# Shaping a minibinder for terephthalate 1,2-dioxygenase

How does a small protein hold a surface that mixes oily side chains, charges and exposed backbone? Burying hydrophobic groups is favorable, but polar groups that lose their water need new partners. This site on terephthalate 1,2-dioxygenase from Alphaproteobacteria poses that problem across a helix, strands and loops.

The target sequence, possibly one domain of the enzyme: MDERAVRLGVQELIGLYAEIIDEDRLEEWPDLFADPCRYQIISRSNHEAGLRQGVMYAATRGMLLDRVFTLRQANLYEPHRYRHVVGPYRFKSIDGNTAIVHTHFITARIMHSGETSLFATGRYLDEIDISGSDYKFCERIVVIDSDQIDTLLAIPL

The starting 76-residue minibinder: RIEVDVKQIPTKDPNIVSAEIEVNGKKFTKSRKVISGDKHATIFEEVEVDGKKVKVLVDLFKDEDGEPDYTVQAAN

A model of the two together, with the target as the first chain:
């Protein structure tokens, strides 16, 4: 196992994820995941209590596709963009062709009006398939620090 | 305070997911054609309860044991 190559591949995947979301290229988002997969947004308090109840959940690439389709059709949220700032990731382990990686993040939200605010802070708890040339998320759990979000979380974090 | 309860309604078509969504005591039935044929779906709708519009965003899925489960967000 070439740890330097793994670290670079992980960095590329994490950076690409943020770029895709922040540039509103949501149609590319499901391709970052293996199939089946797990994508979940959950509060820190629920996560620390061992509860599975969160605010967003998907278990297949098809469900991620359905989320994107739904967001493009529904027109039920005010237009906004995100800007992610992701911290250096923390490489936790390798088990076969899987890397466990934790990353801190901050997301600003920019409304159509130009208003910019701190929207979310938290961590990604990732399980990444490193067996191929393009790394894929088997799992991304988004643990948000706040129990309270003032609006619906429609666009994935 | 918005109270939401969700119950998945069985369908004959494996590509259709249906749910009963109860918001502050008022019931709505919503259905979706899913893209990938699993009984996982996102429902994003606006409903009216007591003269107020409420947005609901629901993910329907099966848990690790294969049992129906959901997440829900609601705002007005």
């Amino acid at each position: 196992m070439d740890e330097r190559a793994v670290r670079l591949g992980v960095q590329e995947l994490i950076g690409l994820y943020a770029e895709i979301i922040d540039e509103d290229r949501l149609e590319e988002w499901p391709d970052l995941f293996a199939d089946p997969c797990r994508y979940q947004i959950i509060s820190r308090s629920n996560h620390e209590a061992g509860l599975r109840q969160g605010v967003m959940y998907a278990a297949t690439r098809g469900m991620l596709l359905d989320r994107v389709f739904t967001l493009r059709q529904a027109n039920l949220y005010e237009p906004h963009r995100y800007r992610h700032v992701v911290g250096p990731y923390r490489f936790k382990s390798i088990d076969g062709n899987t890397a466990i990686v934790h990353t801190h993040f901050i997301t600003a939200r920019i409304m159509h009006s130009g208003e910019t605010s701190l929207f979310a802070t938290g961590r990604y708890l990732d399980e990444i398939d490193i067996s191929g040339s393009d790394y894929k998320f088997c799992e991304r759990i988004v643990v948000i620090d706040s129990d309270q979000i003032d609006t619906l979380l429609a666009i994935p974090l | 305070r918005i109270e939401v309860d969700v119950k998945q309604i069985p369908t004959k078509d494996p590509n259709i997911v249906s749910a009963e969504i109860e918001v502050n005591g008022k019931k709505f039935t919503k259905s979706r054609k899913v893209i990938s044929g699993d009984k996982h779906a996102t429902i994003f709708e606006e409903v009216e309860v007591d003269g107020k519009k409420v947005k609901v965003l629901v993910d329907l899925f099966k848990d690790e044991d294969g049992e129906p489960d959901y997440t829900v967000q609601a705002a007005n």

Every structure here, and every gain, loss or tie, is computed rather than measured. Each round mutates the baseline, the best design so far. Mutations are always in the binder, and target residues are identified as such.

## Round 1: H40->Q/Q73->L

Problem: Loop residue H40 rests on target M63, while strand residue Q73 hydrogen-bonds to the backbone of target V55 and L153. What does H40->Q/Q73->L do?

Solution: The design scores far below the baseline and is dropped. No reliable pose emerges. Leucine's side chain cannot form hydrogen bonds, a plausible cause, though either mutation could be responsible.

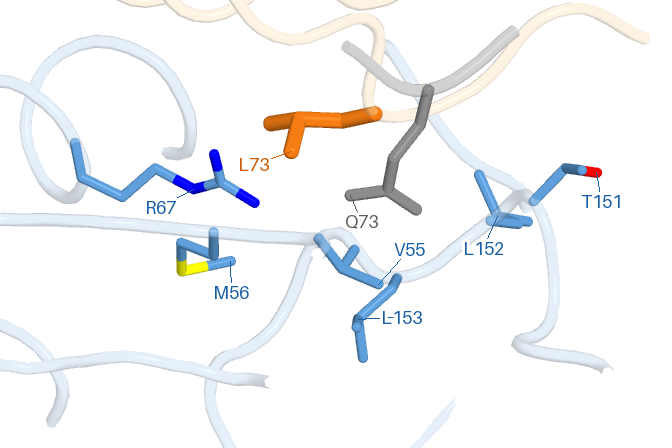
Q73->L near target V55 and L153, with the old side chain gray, the new one orange and target residues blue. Throughout, dashed lines are the polar contacts of just the one model drawn; a bond that most other predictions lack is treated as absent in the text.

## Round 2: D38->A/A41->G

Problem: Loop residue D38 grazes target T60, and strand residue A41 grazes target M63 and D66. Does trimming both, D38->A/A41->G, matter?

Solution: The pair is predicted to strengthen binding and is kept. Neither new residue makes substantial contact, but I35 gains a backbone hydrogen bond to target D66. The loop may settle closer to the helix.

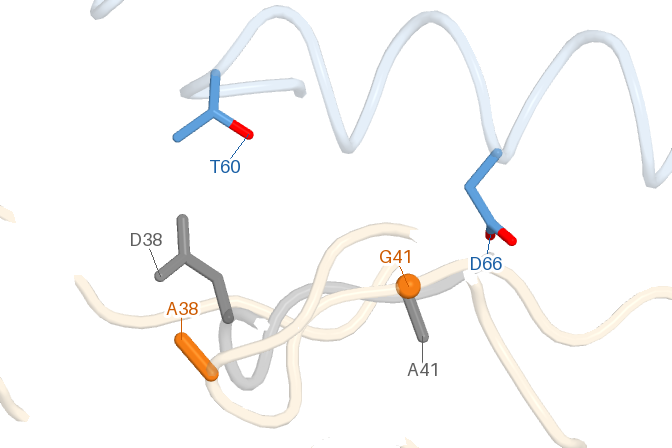
D38->A/A41->G with target T60 and D66.

## Round 3: I35->K/F61->Y/Q73->A

Problem: I35 lies against target L65 and D66, F61 against target Y57 and M63, and Q73 bonds to the target's backbone. How does I35->K/F61->Y/Q73->A fare?

Solution: The modelled interface deteriorates sharply, so the baseline stays. Y61 keeps the same partners, but K35 disengages and A73 hardly reaches the target. Losing both hydrophobic packing and hydrogen bonds probably adds up.

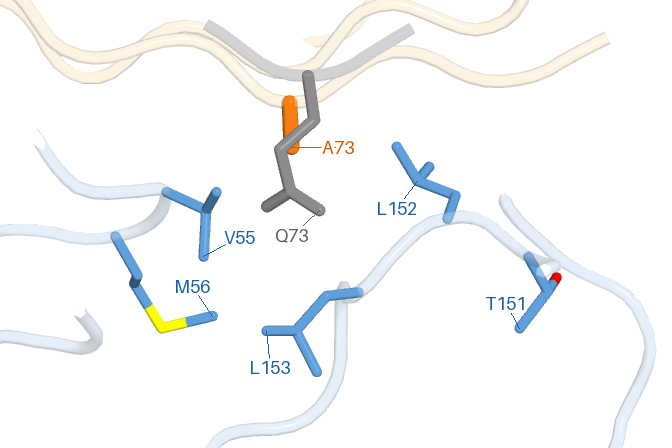
Q73->A near target V55, L152 and L153.

## Round 4: I35->V/E45->D/A75->K

Problem: I35 sits on the target helix, E45 brushes target L76, and A75, on a strand, touches target L152. What follows from I35->V/E45->D/A75->K?

Solution: This design is predicted to bind more tightly and becomes the baseline. V35 retains the old contacts and adds target F69, while D45 remains peripheral. K75 packs against target T151 and L152 and hydrogen-bonds to the backbone of target I149. Either set of new contacts could explain the gain.

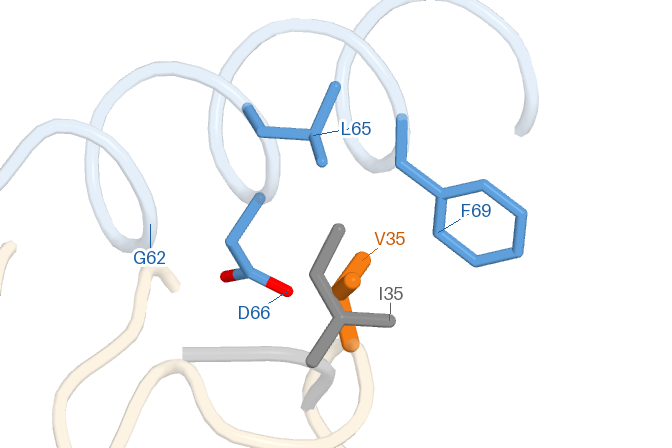
I35->V beside target L65, D66 and F69.

## Round 5: D59->M/E64->W

Problem: Strand residue D59 forms a salt bridge with target R67 and bonds to the backbone of target Y57. Loop residue E64 pairs with target R52. What happens with D59->M/E64->W?

Solution: The result is far inferior by the score and is discarded. M59 touches target Y57, and W64 spreads over target R38, Q40, Y57 and A59. Both salt bridges vanish, and the new packing apparently cannot compensate.

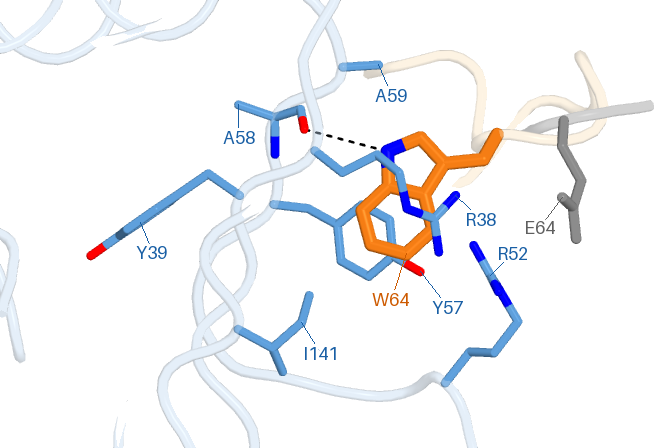
E64->W among target R38, R52, Y57 and A59.

## Round 6: R32->K/V35->M/L57->H

Problem: Strand residue R32 bonds to target D66 and T70, V35 lies on the same helix, and L57 touches target A154 from another strand. What does R32->K/V35->M/L57->H bring?

Solution: It is predicted to weaken binding and is set aside. K32 preserves both bonds, but M35 loses target D66. H57 gains target L152 and L153, while F44 loses target Y77 and L152. The histidine may disturb its neighbors, though its share is uncertain.

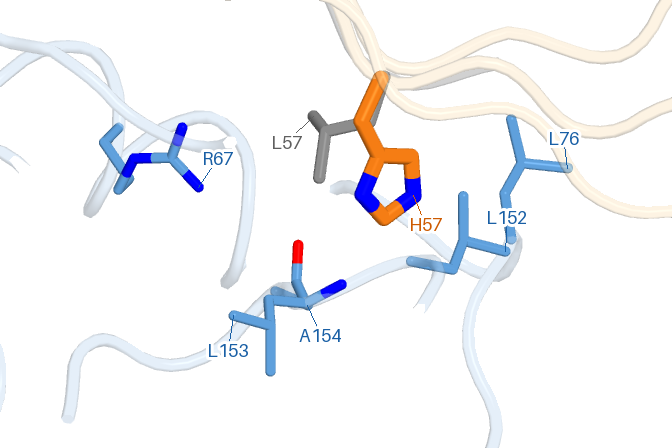
L57->H near target L152, L153 and A154.

## Round 7: V35->Y/E64->Q/K75->L

Problem: V35 contacts target L65, D66 and F69, E64 pairs with target R52, and K75 bonds to target I149. Where does V35->Y/E64->Q/K75->L land?

Solution: It scores below the baseline, which stands. Y35 keeps valine's contacts and L75 still packs, but the hydrogen bond to target I149 disappears and neutral Q64 lets go of target R52. The missing salt bridge is one likely contributor.

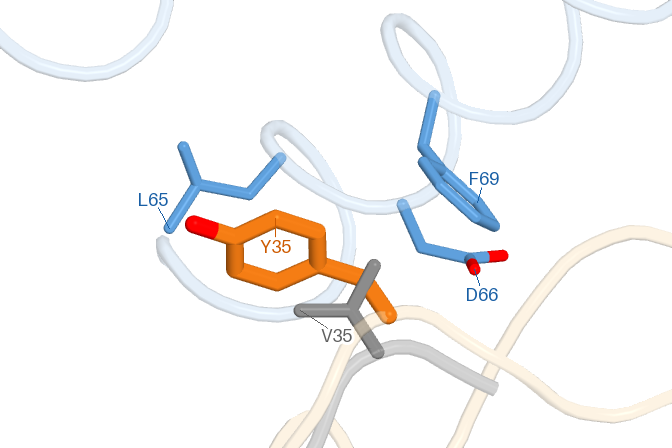
V35->Y beside target L65, D66 and F69.

## Round 8: K39->Q

Problem: Loop residue K39 has no lasting contact with the target. Does removing its charge through K39->Q register?

Solution: The score is essentially level, and K39 stays. Q39 is equally detached, so this position probably faces solvent. Nearby, S36 gains some packing as A38 loses some.

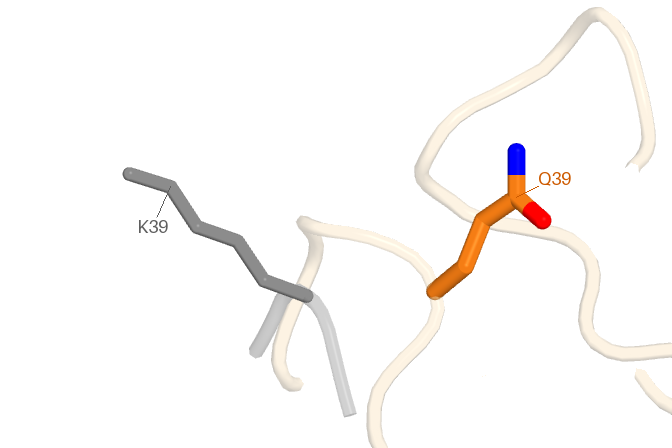
K39->Q, with the old binder laid onto the new pose and no target residue close enough to draw.

## Round 9: H40->G

Problem: H40 leans on target M63 at the start of the helix. What is the effect of H40->G, which removes the side chain?

Solution: The modelled interface improves greatly, and the mutation is adopted. G40 itself only skims target M63, but A38 now packs there and forms a backbone hydrogen bond to target T60. Glycine's small size and flexibility probably let the loop fit more closely.

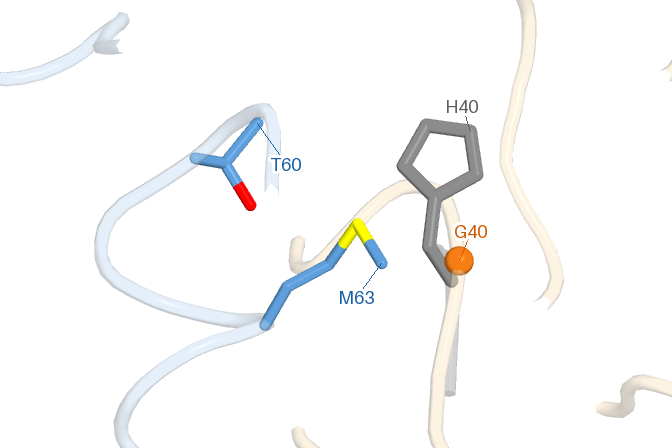
H40->G with target T60 and M63.

## Round 10: L57->W

Problem: L57 packs only against target A154. How does the large ring introduced by L57->W affect things?

Solution: The design is predicted to bind much more weakly and is rejected. W57 also reaches target R67, T70, L71 and L152, but T42 loses target R67 and F44 loses target L71 and A74. The ring seems to gain its contacts by displacing its neighbors.

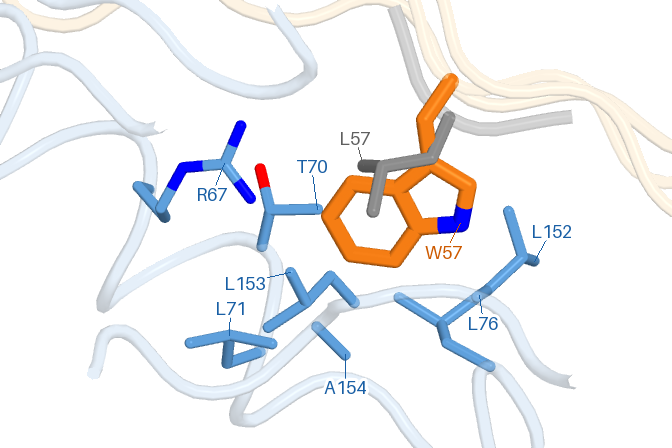
L57->W among target R67, T70, L71, L152 and A154.

## Round 11: D59->W

Problem: D59 engages the charge of target R67 and the backbone of target Y57. What comes of D59->W alone?

Solution: It scores far below the baseline and goes no further. W59 packs broadly, including on target M56, M63 and R67, and still bonds to target Y57. However, the salt bridge is gone, and Q73 loses its bond to target V55. Lost charge pairing and added bulk may both hurt.

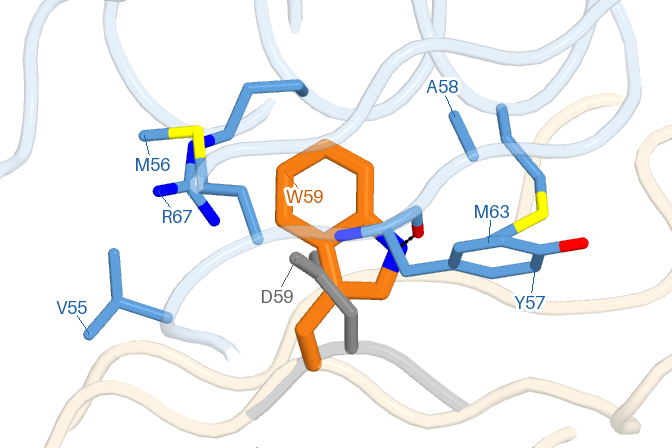
D59->W near target M56, Y57, M63 and R67.

## Round 12: A38->E

Problem: A38 lies against target G62 and M63, with a backbone hydrogen bond to target T60. What does A38->E change?

Solution: The mutation is predicted to weaken binding greatly, so alanine remains. E38 hydrogen-bonds to target T60 but gives up the backbone bond and the packing on target M63. This close approach appears unsuited to an acid, consistent with round 2, where aspartate was removed.

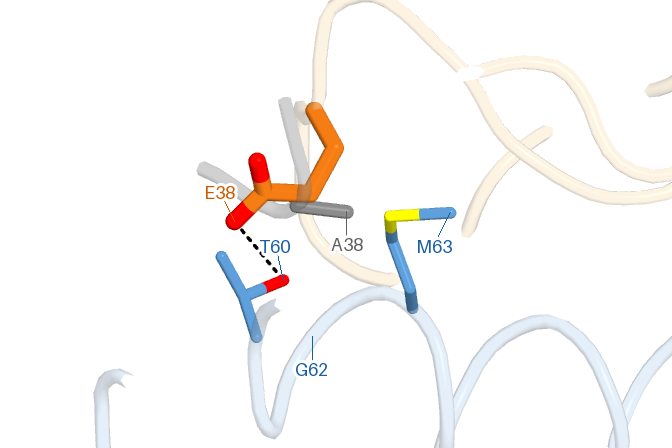
A38->E beside target T60, G62 and M63.

## Round 13: R32->W

Problem: R32 forms a salt bridge with target D66 and a hydrogen bond with target T70. How does R32->W compare?

Solution: It is inferior by the score and is not kept. W32 merely brushes target D66, and a new backbone bond from T42 to target T70 evidently falls short. The acid probably wants a positive partner, which both arginine and lysine supply.

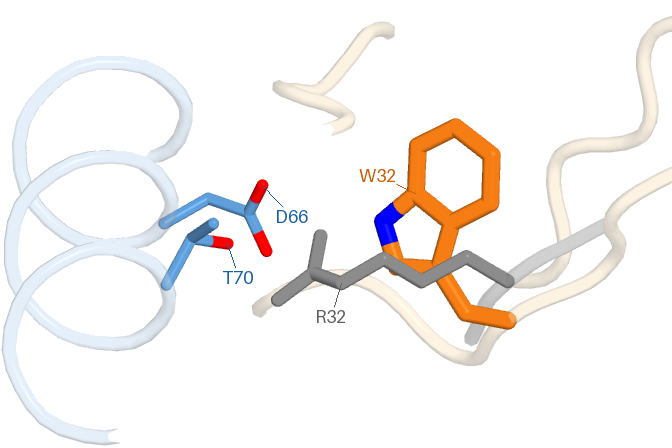
R32->W with target D66 and T70.

## Round 14: K75->Y

Problem: K75 runs along target D150, T151 and L152 and bonds to the backbone of target I149. What does K75->Y do here?

Solution: The modelled interface holds about steady, and lysine stays. Y75 loses the hydrogen bond but keeps the packing. Enough length to cover this loop may matter more than charge or that particular bond.

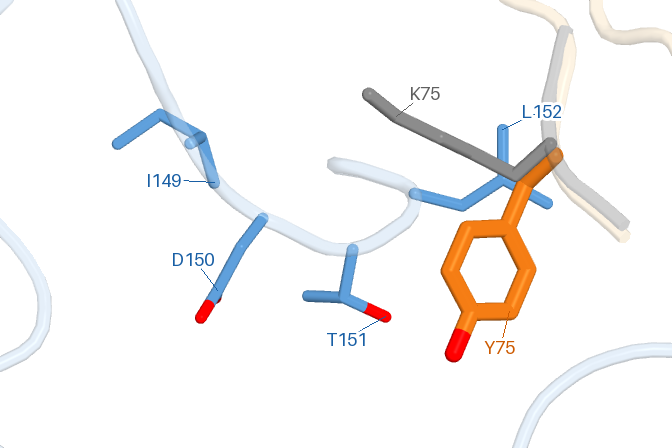
K75->Y along target I149, D150, T151 and L152.

## Round 15: T71->V

Problem: Strand residue T71 rests on target G54, V55 and M56. Does T71->V, exchanging a hydroxyl for a methyl, make a difference?

Solution: The two score about the same, so the baseline is unchanged. V71 keeps those contacts and adds target Y57. Both side chains have a similar branched shape, which seems to suffice.

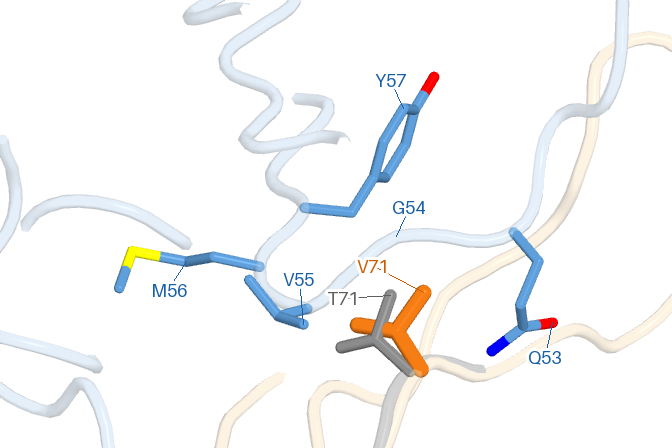
T71->V against target G54, V55, M56 and Y57.

## Round 16: D59->S/E64->A/Q73->S

Problem: D59 and E64 pair with target R67 and R52, while Q73 bridges the backbone of target V55 and L153. What results from D59->S/E64->A/Q73->S?

Solution: The design is predicted to bind more weakly and is dropped. S59 hydrogen-bonds to target R67, A64 loses contact, and S73 bonds only to target L153. Serine seems a partial substitute, lacking aspartate's charge and glutamine's reach, though the three effects cannot be separated.

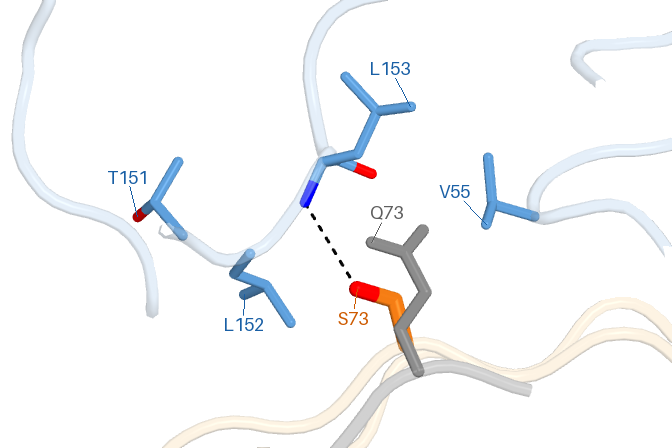
Q73->S near target V55 and L153.

## Round 17: L57->F

Problem: L57 meets target A154, in the sheet that also carries T42 and F44. How does L57->F fit?

Solution: The modelled interface deteriorates, and leucine is retained. F57 adds target L152, but T42 loses target R67 and F44 loses target L71. As with tryptophan, crowding is the likely explanation.

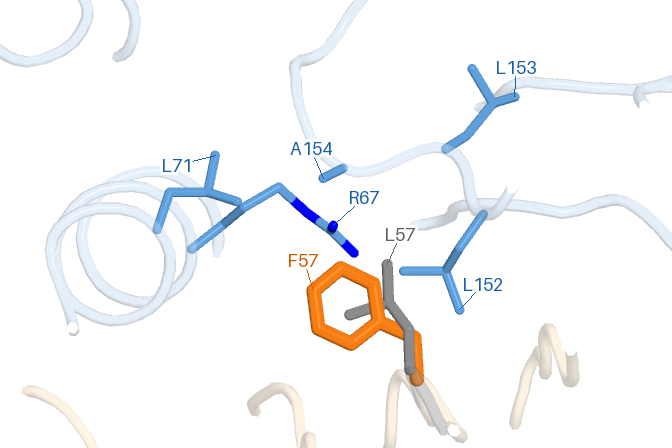
L57->F among target R67, L71, L152 and A154.

## Round 18: G41->A/F44->L/K75->N

Problem: G41 skims the target helix, F44 packs against target L71, A74, L76, Y77 and L152, and K75 covers target D150 through L152. What about G41->A/F44->L/K75->N?

Solution: This combination scores below the baseline and is not adopted. A41 remains marginal, and L44 loses target L71 and L152. N75 bonds to the backbone of target D150 but packs only on target L152. Reduced hydrophobic coverage is a plausible cause, with no single mutation isolated.

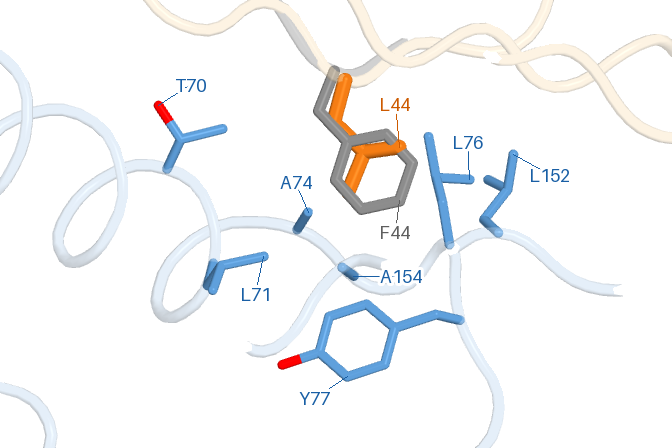
F44->L among target L71, A74, L76, Y77 and L152.

## The resulting design

The best design is the baseline from round 9: RIEVDVKQIPTKDPNIVSAEIEVNGKKFTKSRKVVSGAKGGTIFDEVEVDGKKVKVLVDLFKDEDGEPDYTVQAKN

It carries I35->V/D38->A/H40->G/A41->G/E45->D/A75->K and scores far above the start, with a confidently predicted interface.

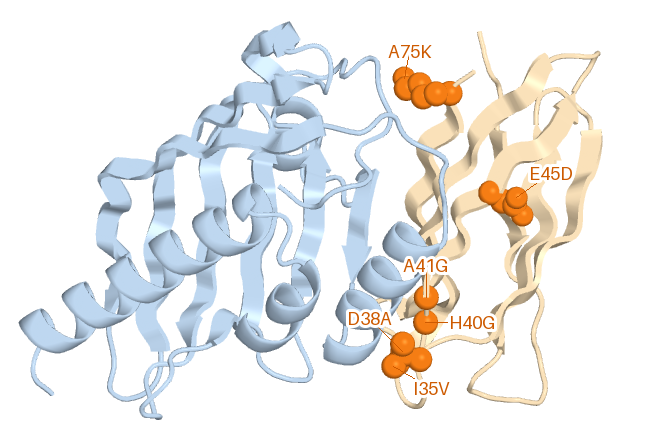
The whole final complex, target pale blue and binder pale orange, with side chains that differ from the start as orange spheres.

## What this target wants

The predictions favor a compact binder loop against the target helix: valine at 35, alanine at 38 and glycine at 40. These accompany backbone hydrogen bonds to target T60 and D66. Single mutations support the choices at 38 and 40, whereas V35 arrives with other changes.

They also favor matched charges, with R32 facing target D66, D59 facing target R67 and, less certainly, E64 facing target R52. Q73 appears suited to bridging the backbone of target V55 and L153, although it is never changed alone.

For packing, the models favor F44 on the hydrophobic patch around target L71, L76 and L152, with leucine beside it at 57. T42, K55 and F61 contribute further contacts. Position 75 accepts lysine or tyrosine, 71 accepts threonine or valine, and 39 accepts lysine or glutamine.

The predictions argue against rings at 57, an acid at 38, and trading salt bridges for hydrophobic bulk. A side chain that touches more of this target can still lower predicted affinity, apparently by costing its neighbors their fit.